Designing a minibinder against a bacterial pleckstrin homology domain

The target is a bacterial pleckstrin homology domain-containing protein from Branchiibius: MPEVTVADDELHVALNHREHLLTLTSTFEVPLSAVADARVFEEGQPLPWWRVGTHFPGVFRAGRFRGDGLRYFIFHRSGRPAIDITLTDERFDRLIIDAADPEALVQQLQP

The starting binder has 74 residues: DEKEYRRRMYEILIKIKKEFQKEMNKLQDLLERLFRQGKISPKEYKELRKLIMKIEFEFFKYLMEFHDYINLDD

Predicted complex (target, then binder):
């Protein structure tokens, strides 16, 4: 799974070669000031399916998705813990990424 | 020089994945248009969607097997 970290007033999303191949997306960062909301991802909510990347319905999403005028980066295996981050004025409007401890990341991202 | 050979193979995999996804997106767009135009039934739509997903799954399997063989992440 991608490594999500907070350092130097930035949110870093690091992808290895396997993850880059699956998502067609390179490692990226956003300023922490762009984080409008962070919460634990709630399974079962509707997610977009128009994509650049990999998608197996009910199983796995990895890549860039678009729906309802929003741009998503998603790396999520169904049923695994994930963080759900809303951004402003960035390449992506929303990030949904598997994480070992999404509650800890939410706490790091809370104002 | 083995690292360079593996890196070149990875770059080929990225290109293959990009082109595959581009063509599958075009196919999906065509399927959606035909369905909206009433030129295919809901049953035909579902069957074509299943075929597209099967093709993407088979592609995914071989793409990952080849990536794991060249193993740039070790």
């Amino acid at each position: 799974m991608p490594e999500v970290t907070v350092a130097d007033d930035e949110l870093h999303v690091a992808l290895n070669h396997r993850e880059h191949l699956l998502t067609l997306t390179s490692t990226f960062e956003v300023p922490l000031s762009a984080v409008a909301d962070a919460r634990v991802f709630e399974e079962g909510q509707p997610l977009p399916w128009w994509r650049v990347g990999t998608h197996f319905p009910g199983v796995f999403r990895a890549g860039r998705f678009r729906g309802d005028g929003l741009r998503y980066f998603i790396f999520h295996r169904s049923g695994r813990p994930a963080i759900d981050i809303t951004l402003t004025d960035e390449r992506f409007d929303r990030l949904i990424i598997d994480a070992a401890d999404p509650e800890a990341l939410v706490q790091q991202l809370q104002p | 020089d083995e690292k360079e050979y593996r890196r070149r193979m990875y770059e080929i995999l990225i290109k293959i994945k990009k082109e595959f996804q581009k063509e599958m997106n075009k196919l999906q767009d065509l399927l959606e248009r035909l369905f909206r135009q009433g030129k295919i039934s809901p049953k035909e739509y579902k069957e074509l969607r299943k075929l597209i997903m099967k093709i993407e799954f088979e592609f995914f399997k071989y793409l990952m097997e080849f990536h794991d063989y060249i193993n740039l992440d070790d």

The target's site has two parts. One is a helical stretch bearing H17, R18, H20, L21 and L22, followed by L24 in a loop. The other runs from a loop, W49 to G53, through strand residues T54, H55 and F56 to P57. The binder meets them with two helices and a tail. All structures and effects here come from a prediction model, and real binding may differ.

Each step makes replacements in the binder and is compared with the best design so far, initially the starting one.

The first step, L13A, N25H and E56I, is predicted to be very detrimental to binding. In the binder's first helix, the small A13 hardly reaches target L21, against which leucine rested, while H25 preserves the contacts with target W50 and the R51 backbone. In the second helix, I56 cannot form glutamate's salt bridge to target R51. The replacements arrive together, so none can be blamed alone, and all are dropped.

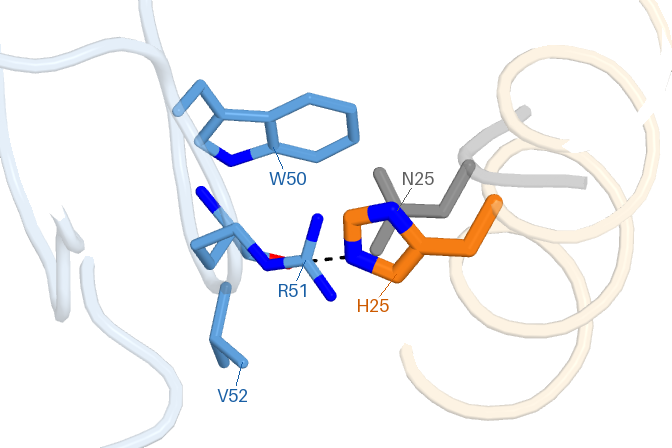
N25H is shown beside target W50, R51 and V52, with the old side chain gray, the new one orange and target residues blue. Dashes in these pictures mark polar contacts in a single prediction; a bond that most other predictions lack is treated as absent in the text.

After Y10Q, E32L and E56S, the binder is expected to bind far more loosely. Its Y10, in the first helix, lay against target H17 and hydrogen-bonded to that residue's backbone and to H20. Glutamine keeps the touch but not the bonds. Binder L32 loses contact with target W49, and S56 trades the salt bridge for contact with target W50. The starting design stays.

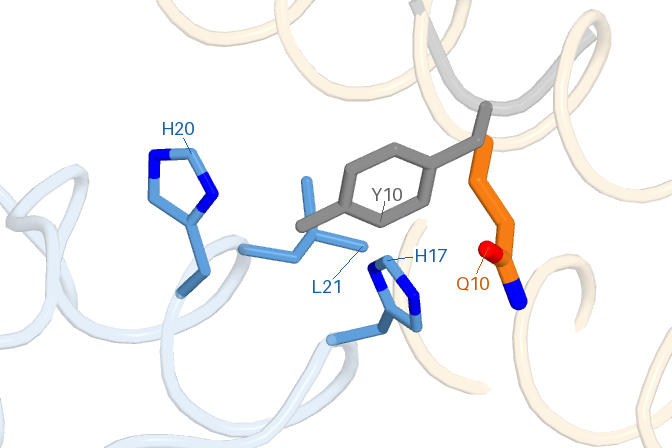
Y10Q is shown with target H17, H20 and L21.

By the model's reckoning, the Y10T, E32L and F57E variant is a much weaker binder. Binder T10 only grazes target H17, and L32 again has no steady partner. In the second helix, E57 still meets target F56 and adds P57, but sets a charge against nonpolar rings. The short threonine plausibly lacks tyrosine's reach, though the other changes may contribute. Nothing is kept.

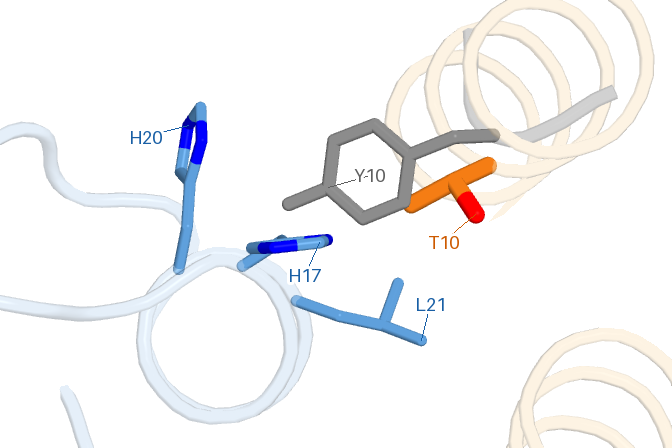
Y10T is shown with target H17, H20 and L21.

With K17G, M53R and D73N, the binder appears in the prediction to bind far less tightly. The model cannot place it reliably, so only the old contacts can be read. Binder K17, in the first helix, bridged the site: it lay along target L21 and L24 and hydrogen-bonded to T54 and the G53 backbone. Glycine offers none of this and also destabilizes helices. Binder M53 touched target F56 and P57, and D73, in the tail, bonded to target H17 and R18. The variant is discarded.

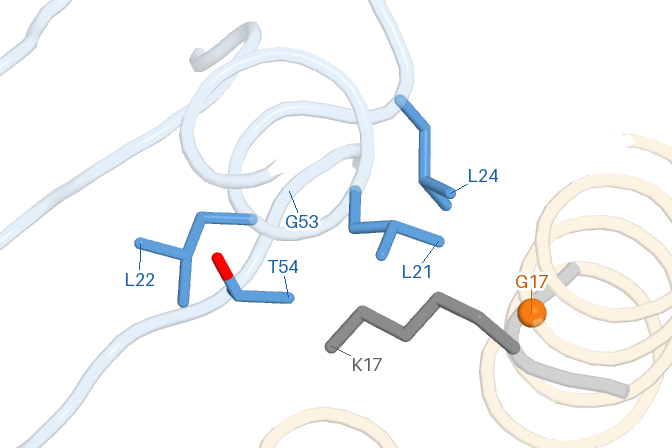
K17G is shown with target L21, L22, L24, G53 and T54.

The combination D29N, E56R and D68E is computed to be about neutral for binding and is not adopted. Binder position 29 loses a faint touch on target W50. More instructively, the second helix gives up its salt bridges, from position 56 to target R51 and from 68 to target R18. These pairings therefore seem dispensable, perhaps because water competes well for surface charges. The lost bridge at 56 is thus a doubtful explanation for the earlier declines.

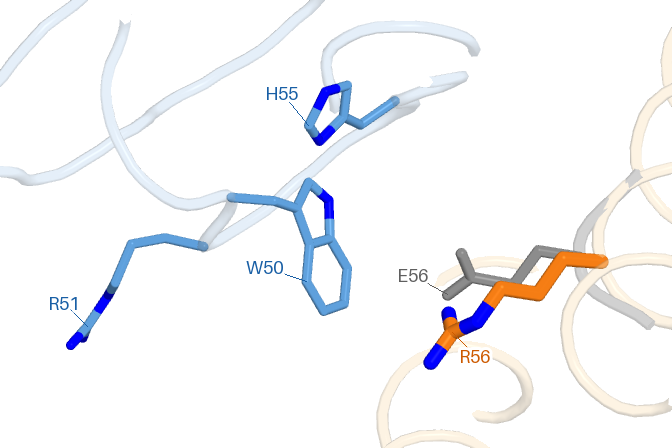
E56R is shown with target W50, R51 and H55.

The K18F, Q21W and D68W variant's predicted engagement with the target fades. In the binder's first helix, F18 touches target L24 as lysine did. Binder W21 lies against target R51 and V52 and bonds to the R51 backbone, where glutamine made only glancing contact. Binder W68 loses the salt bridge to target R18, a loss tolerated in the previous step. The contacts do not explain the decline, and the set is dropped.

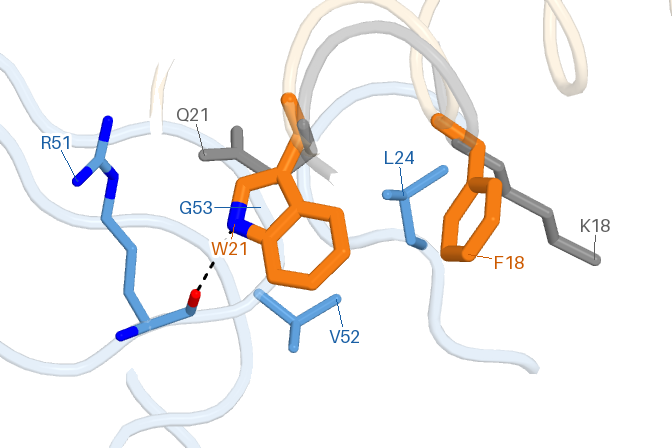
Q21W and K18F are shown with target L24, R51, V52 and G53.

Relative to the best design so far, Y10H, L13M and L72Y are predicted to be strongly detrimental. Binder H10 retains the hydrogen bond to target H20 but not the one to the H17 backbone. Binder M13 still touches target L21, while Y72, in the tail, leaves target H17. Glutamine, threonine and histidine at position 10 all miss that backbone bond, suggesting that tyrosine's length and hydroxyl matter. The starting design stands.

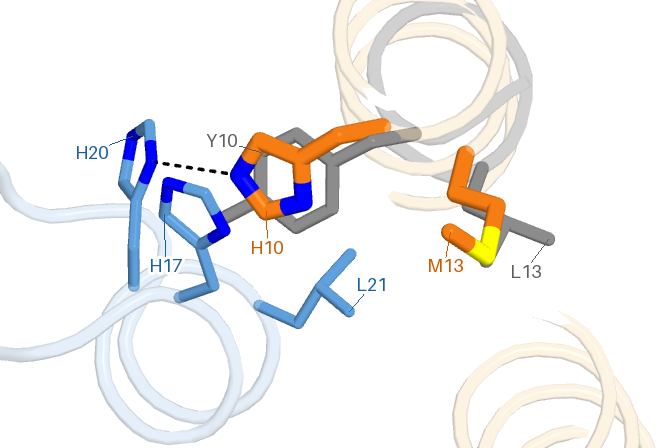
Y10H and L13M are shown with target H17, H20 and L21.

After K17V, M64F and D73Q, the binder is expected to bind much more loosely. Its V17 keeps the nonpolar contact with target L21 and L24 but has no amino group to offer G53 and T54. Binder F64, in the second helix, covers target R18, L21 and L22 as methionine did, and Q73 loses the tail's bonds. Lysine's polar tip may well be important, although it is not tested alone. These replacements are left behind.

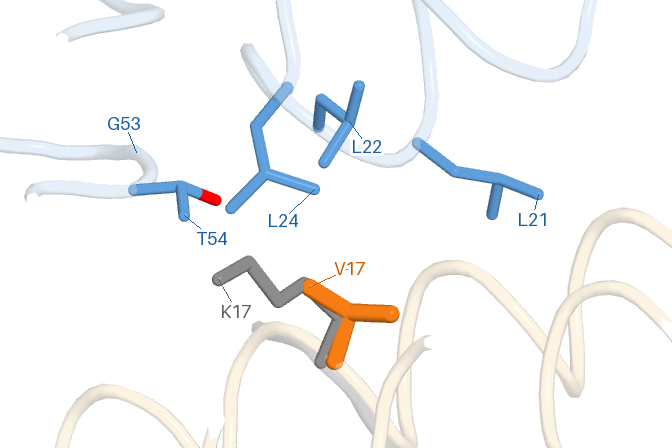
K17V is shown with target L21, L22, L24, G53 and T54.

By the model's reckoning, the Q21N, N25I and Q28D variant is a stronger binder, and it becomes the best design so far. All three positions are on the binder's first helix. Binder N21, though shorter than glutamine, hydrogen-bonds to the backbone of target R51 and G53 and nestles against W50 and V52. Binder I25 gives up a backbone bond but lays a nonpolar surface on target W50 and R51, and D28 makes fuller contact with target W49. The gain probably reflects a closer fit to this loop, and it comes despite the loss of binder E56's salt bridge.

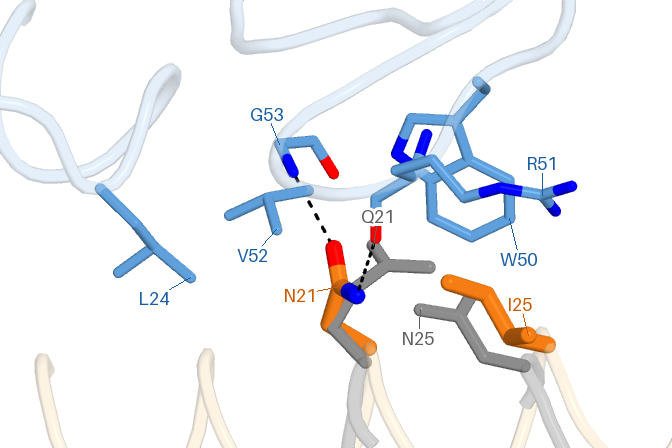
Q21N and N25I are shown with target L24, W50, R51, V52 and G53.

With L13M, F57M and D68H, the binder appears in the model to bind less tightly. The new methionines keep the old partners, target L21 for position 13 and target F56 for 57. Binder H68 loses the bridge to target R18, and binder K17 slips off target L21. Flexible methionine may fit less snugly than the side chains it replaces, but the contacts leave the cause open. The set is not retained.

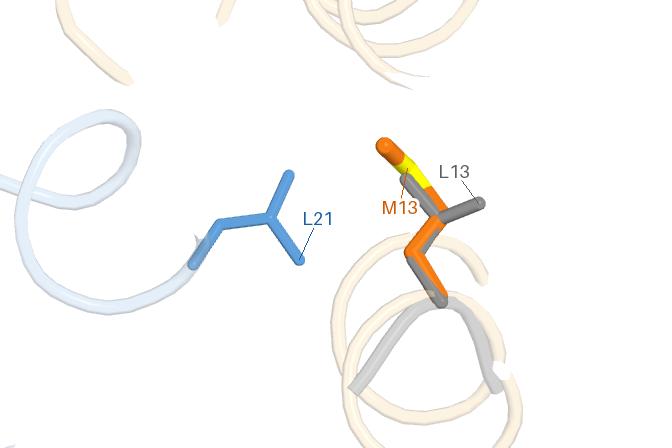
L13M is shown with target L21.

The combination K17A, R49K and L63Y is computed to be highly unfavorable for binding and is discarded. No dependable placement emerges, so the new contacts are unknown. In the binder's second helix, R49 had only brushed target W49, and L63 had rested on target L21. Alanine removes binder K17's reach to target T54. Every variant lacking this lysine fares much worse, which points to it as an anchor.

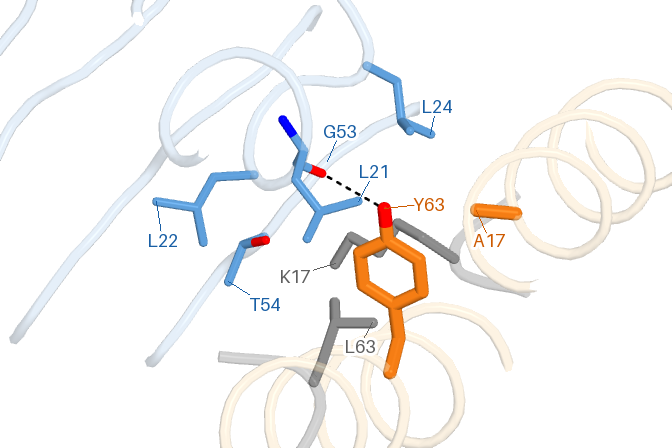
K17A and L63Y are shown with target L21, L22, L24, G53 and T54.

The F57Y, L72G and D73E variant's modelled engagement with the target weakens. Binder Y57 still meets target F56, but G72 and E73 lose the tail's hold around target H17, and binder H67 loses its bond to the target R18 backbone. Loosening at this end of the interface is a plausible cause. The best design so far is unchanged.

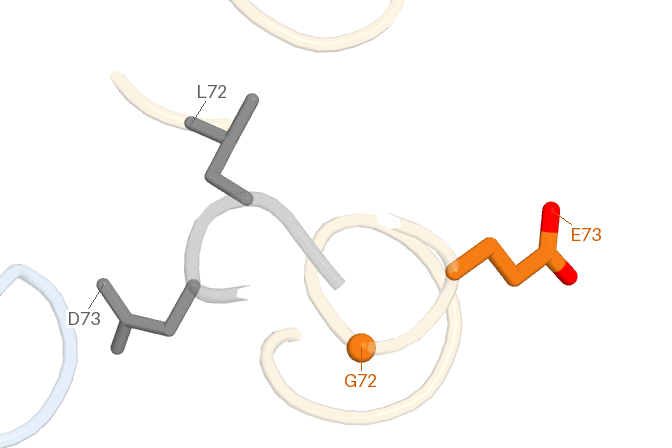
D73E and L72G are shown with the old binder laid onto the new pose, and no target residue is near enough to be drawn.

Relative to the best design so far, R7M, F60H and H67Y are predicted to be beneficial, and they are carried forward. Binder Y67, late in the second helix, keeps histidine's contacts with target H17, R18 and L21, including the bond to the R18 backbone. Binder M7 newly brushes target H17, while H60 keeps target F56 but lets go of L22. The larger ring at 67 may cover its patch better, but the contacts do not clearly explain the gain, and binder D73 even loses some of its own.

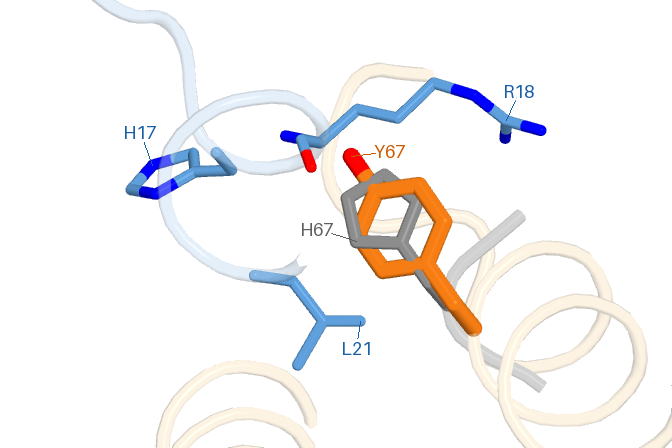
H67Y is shown with target H17, R18 and L21.

After M9K, E11N and E56M, the binder is expected to bind tighter, giving a new best design so far. Binder positions 9 and 11 have no steady target contact before or after. Binder M56 settles against target W50, which glutamate by now only skimmed. Binder N21 gains a hydrogen bond to that tryptophan, and binder K17 bonds to the backbone of target L21 and L22. Methionine's long, pliable chain may suit the indole ring better than branched isoleucine did, though neither was tried alone.

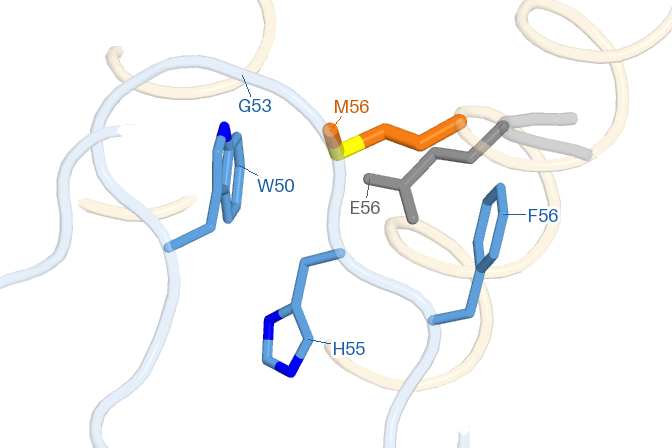
E56M is shown with target W50, G53, H55 and F56.

By the model's reckoning, the R6K, I14V and P42K variant is about as good a binder as the best design so far, which stays. Binder positions 6 and 42 remain off the interface. In the first helix, the smaller V14 keeps target H20 but loses L21 and L24. Binder Y10 picks up contact with target L21 and a bond to its backbone, perhaps compensating.

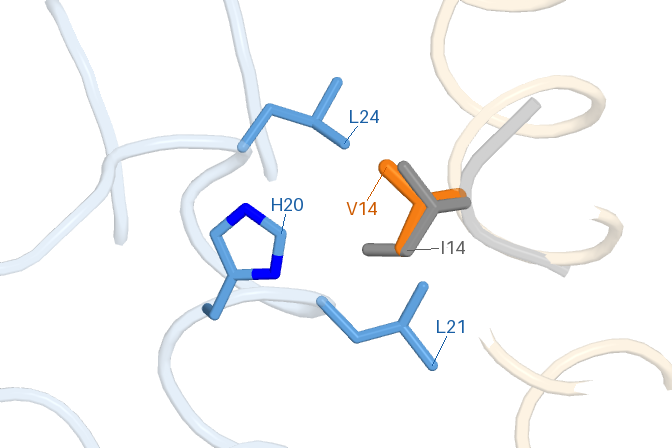
I14V is shown with target H20, L21 and L24.

With K3R, I14V and L51E, the binder appears in the prediction to bind about as tightly, and the set is not adopted. Binder R3 just reaches target H17, and position 51 stays clear of the target. Binder V14 and Y10 repeat their exchange at target L21, suggesting that position 14 tolerates a smaller nonpolar residue.

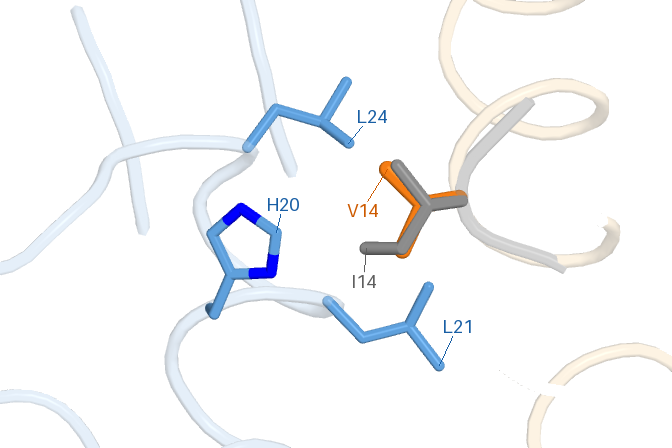
I14V is shown again with target H20, L21 and L24.

The combination I14V, Q37S and M53L is computed to be roughly neutral for binding and is not kept. Binder V14 behaves as before, and position 37 makes no steady contact. Binder L53 retains methionine's contacts with target W49, H55 and P57 but loses W50, while binder D28 gains a hydrogen bond to target W49. Leucine seems an adequate nonpolar substitute here.

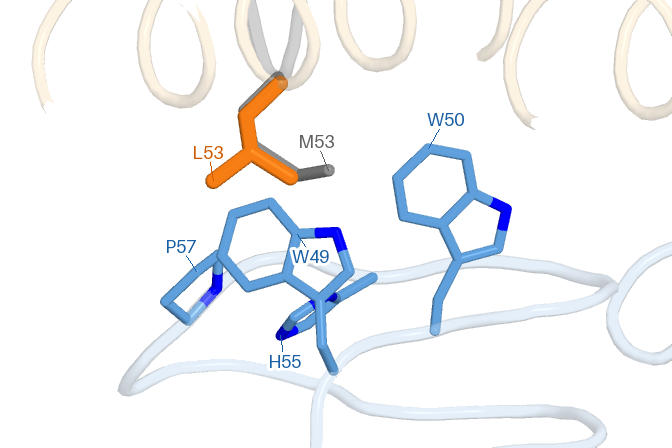
M53L is shown with target W49, W50, H55 and P57.

The best design overall carries R7M, M9K, E11N, Q21N, N25I, Q28D, E56M, F60H and H67Y. It is predicted to bind far better than the start, and the model is confident in its interface.

Its sequence is: DEKEYRMRKYNILIKIKKEFNKEMIKLDDLLERLFRQGKISPKEYKELRKLIMKIMFEFHKYLMEFYDYINLDD

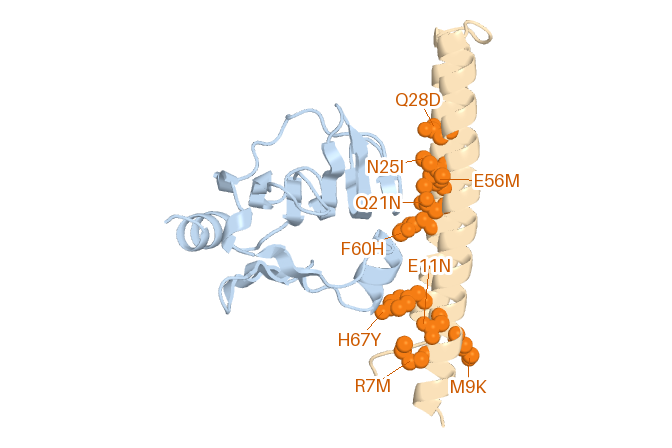
The final complex is shown with the target pale blue, the binder pale orange and the side chains that differ from the start as orange spheres.

What does this target want? Since replacements came in groups, the answer is an inference. At its helical stretch, the predictions favor tyrosine at binder position 10, bonding to target H17 and H20, and tyrosine at 67, with nonpolar residues at 14, 63 and 64 around target L21. In the middle they favor lysine at 17, whose carbon chain lies on the target's leucines while its tip reaches T54 and nearby backbone.

At the target's loop, they favor a small hydrogen-bonding residue, asparagine, at binder position 21, and nonpolar side chains at binder 24, 25, 52, 53 and 56 around target W50. Phenylalanine at binder 57 suits target F56. The predictions discourage shortening binder Y10 or K17, and variants that alter the tail's L72 or D73 also fare worse, although D73 has no clear contact in the final design. Preserving the starting salt bridges appears to matter less than fitting the target's nonpolar surfaces and exposed backbone.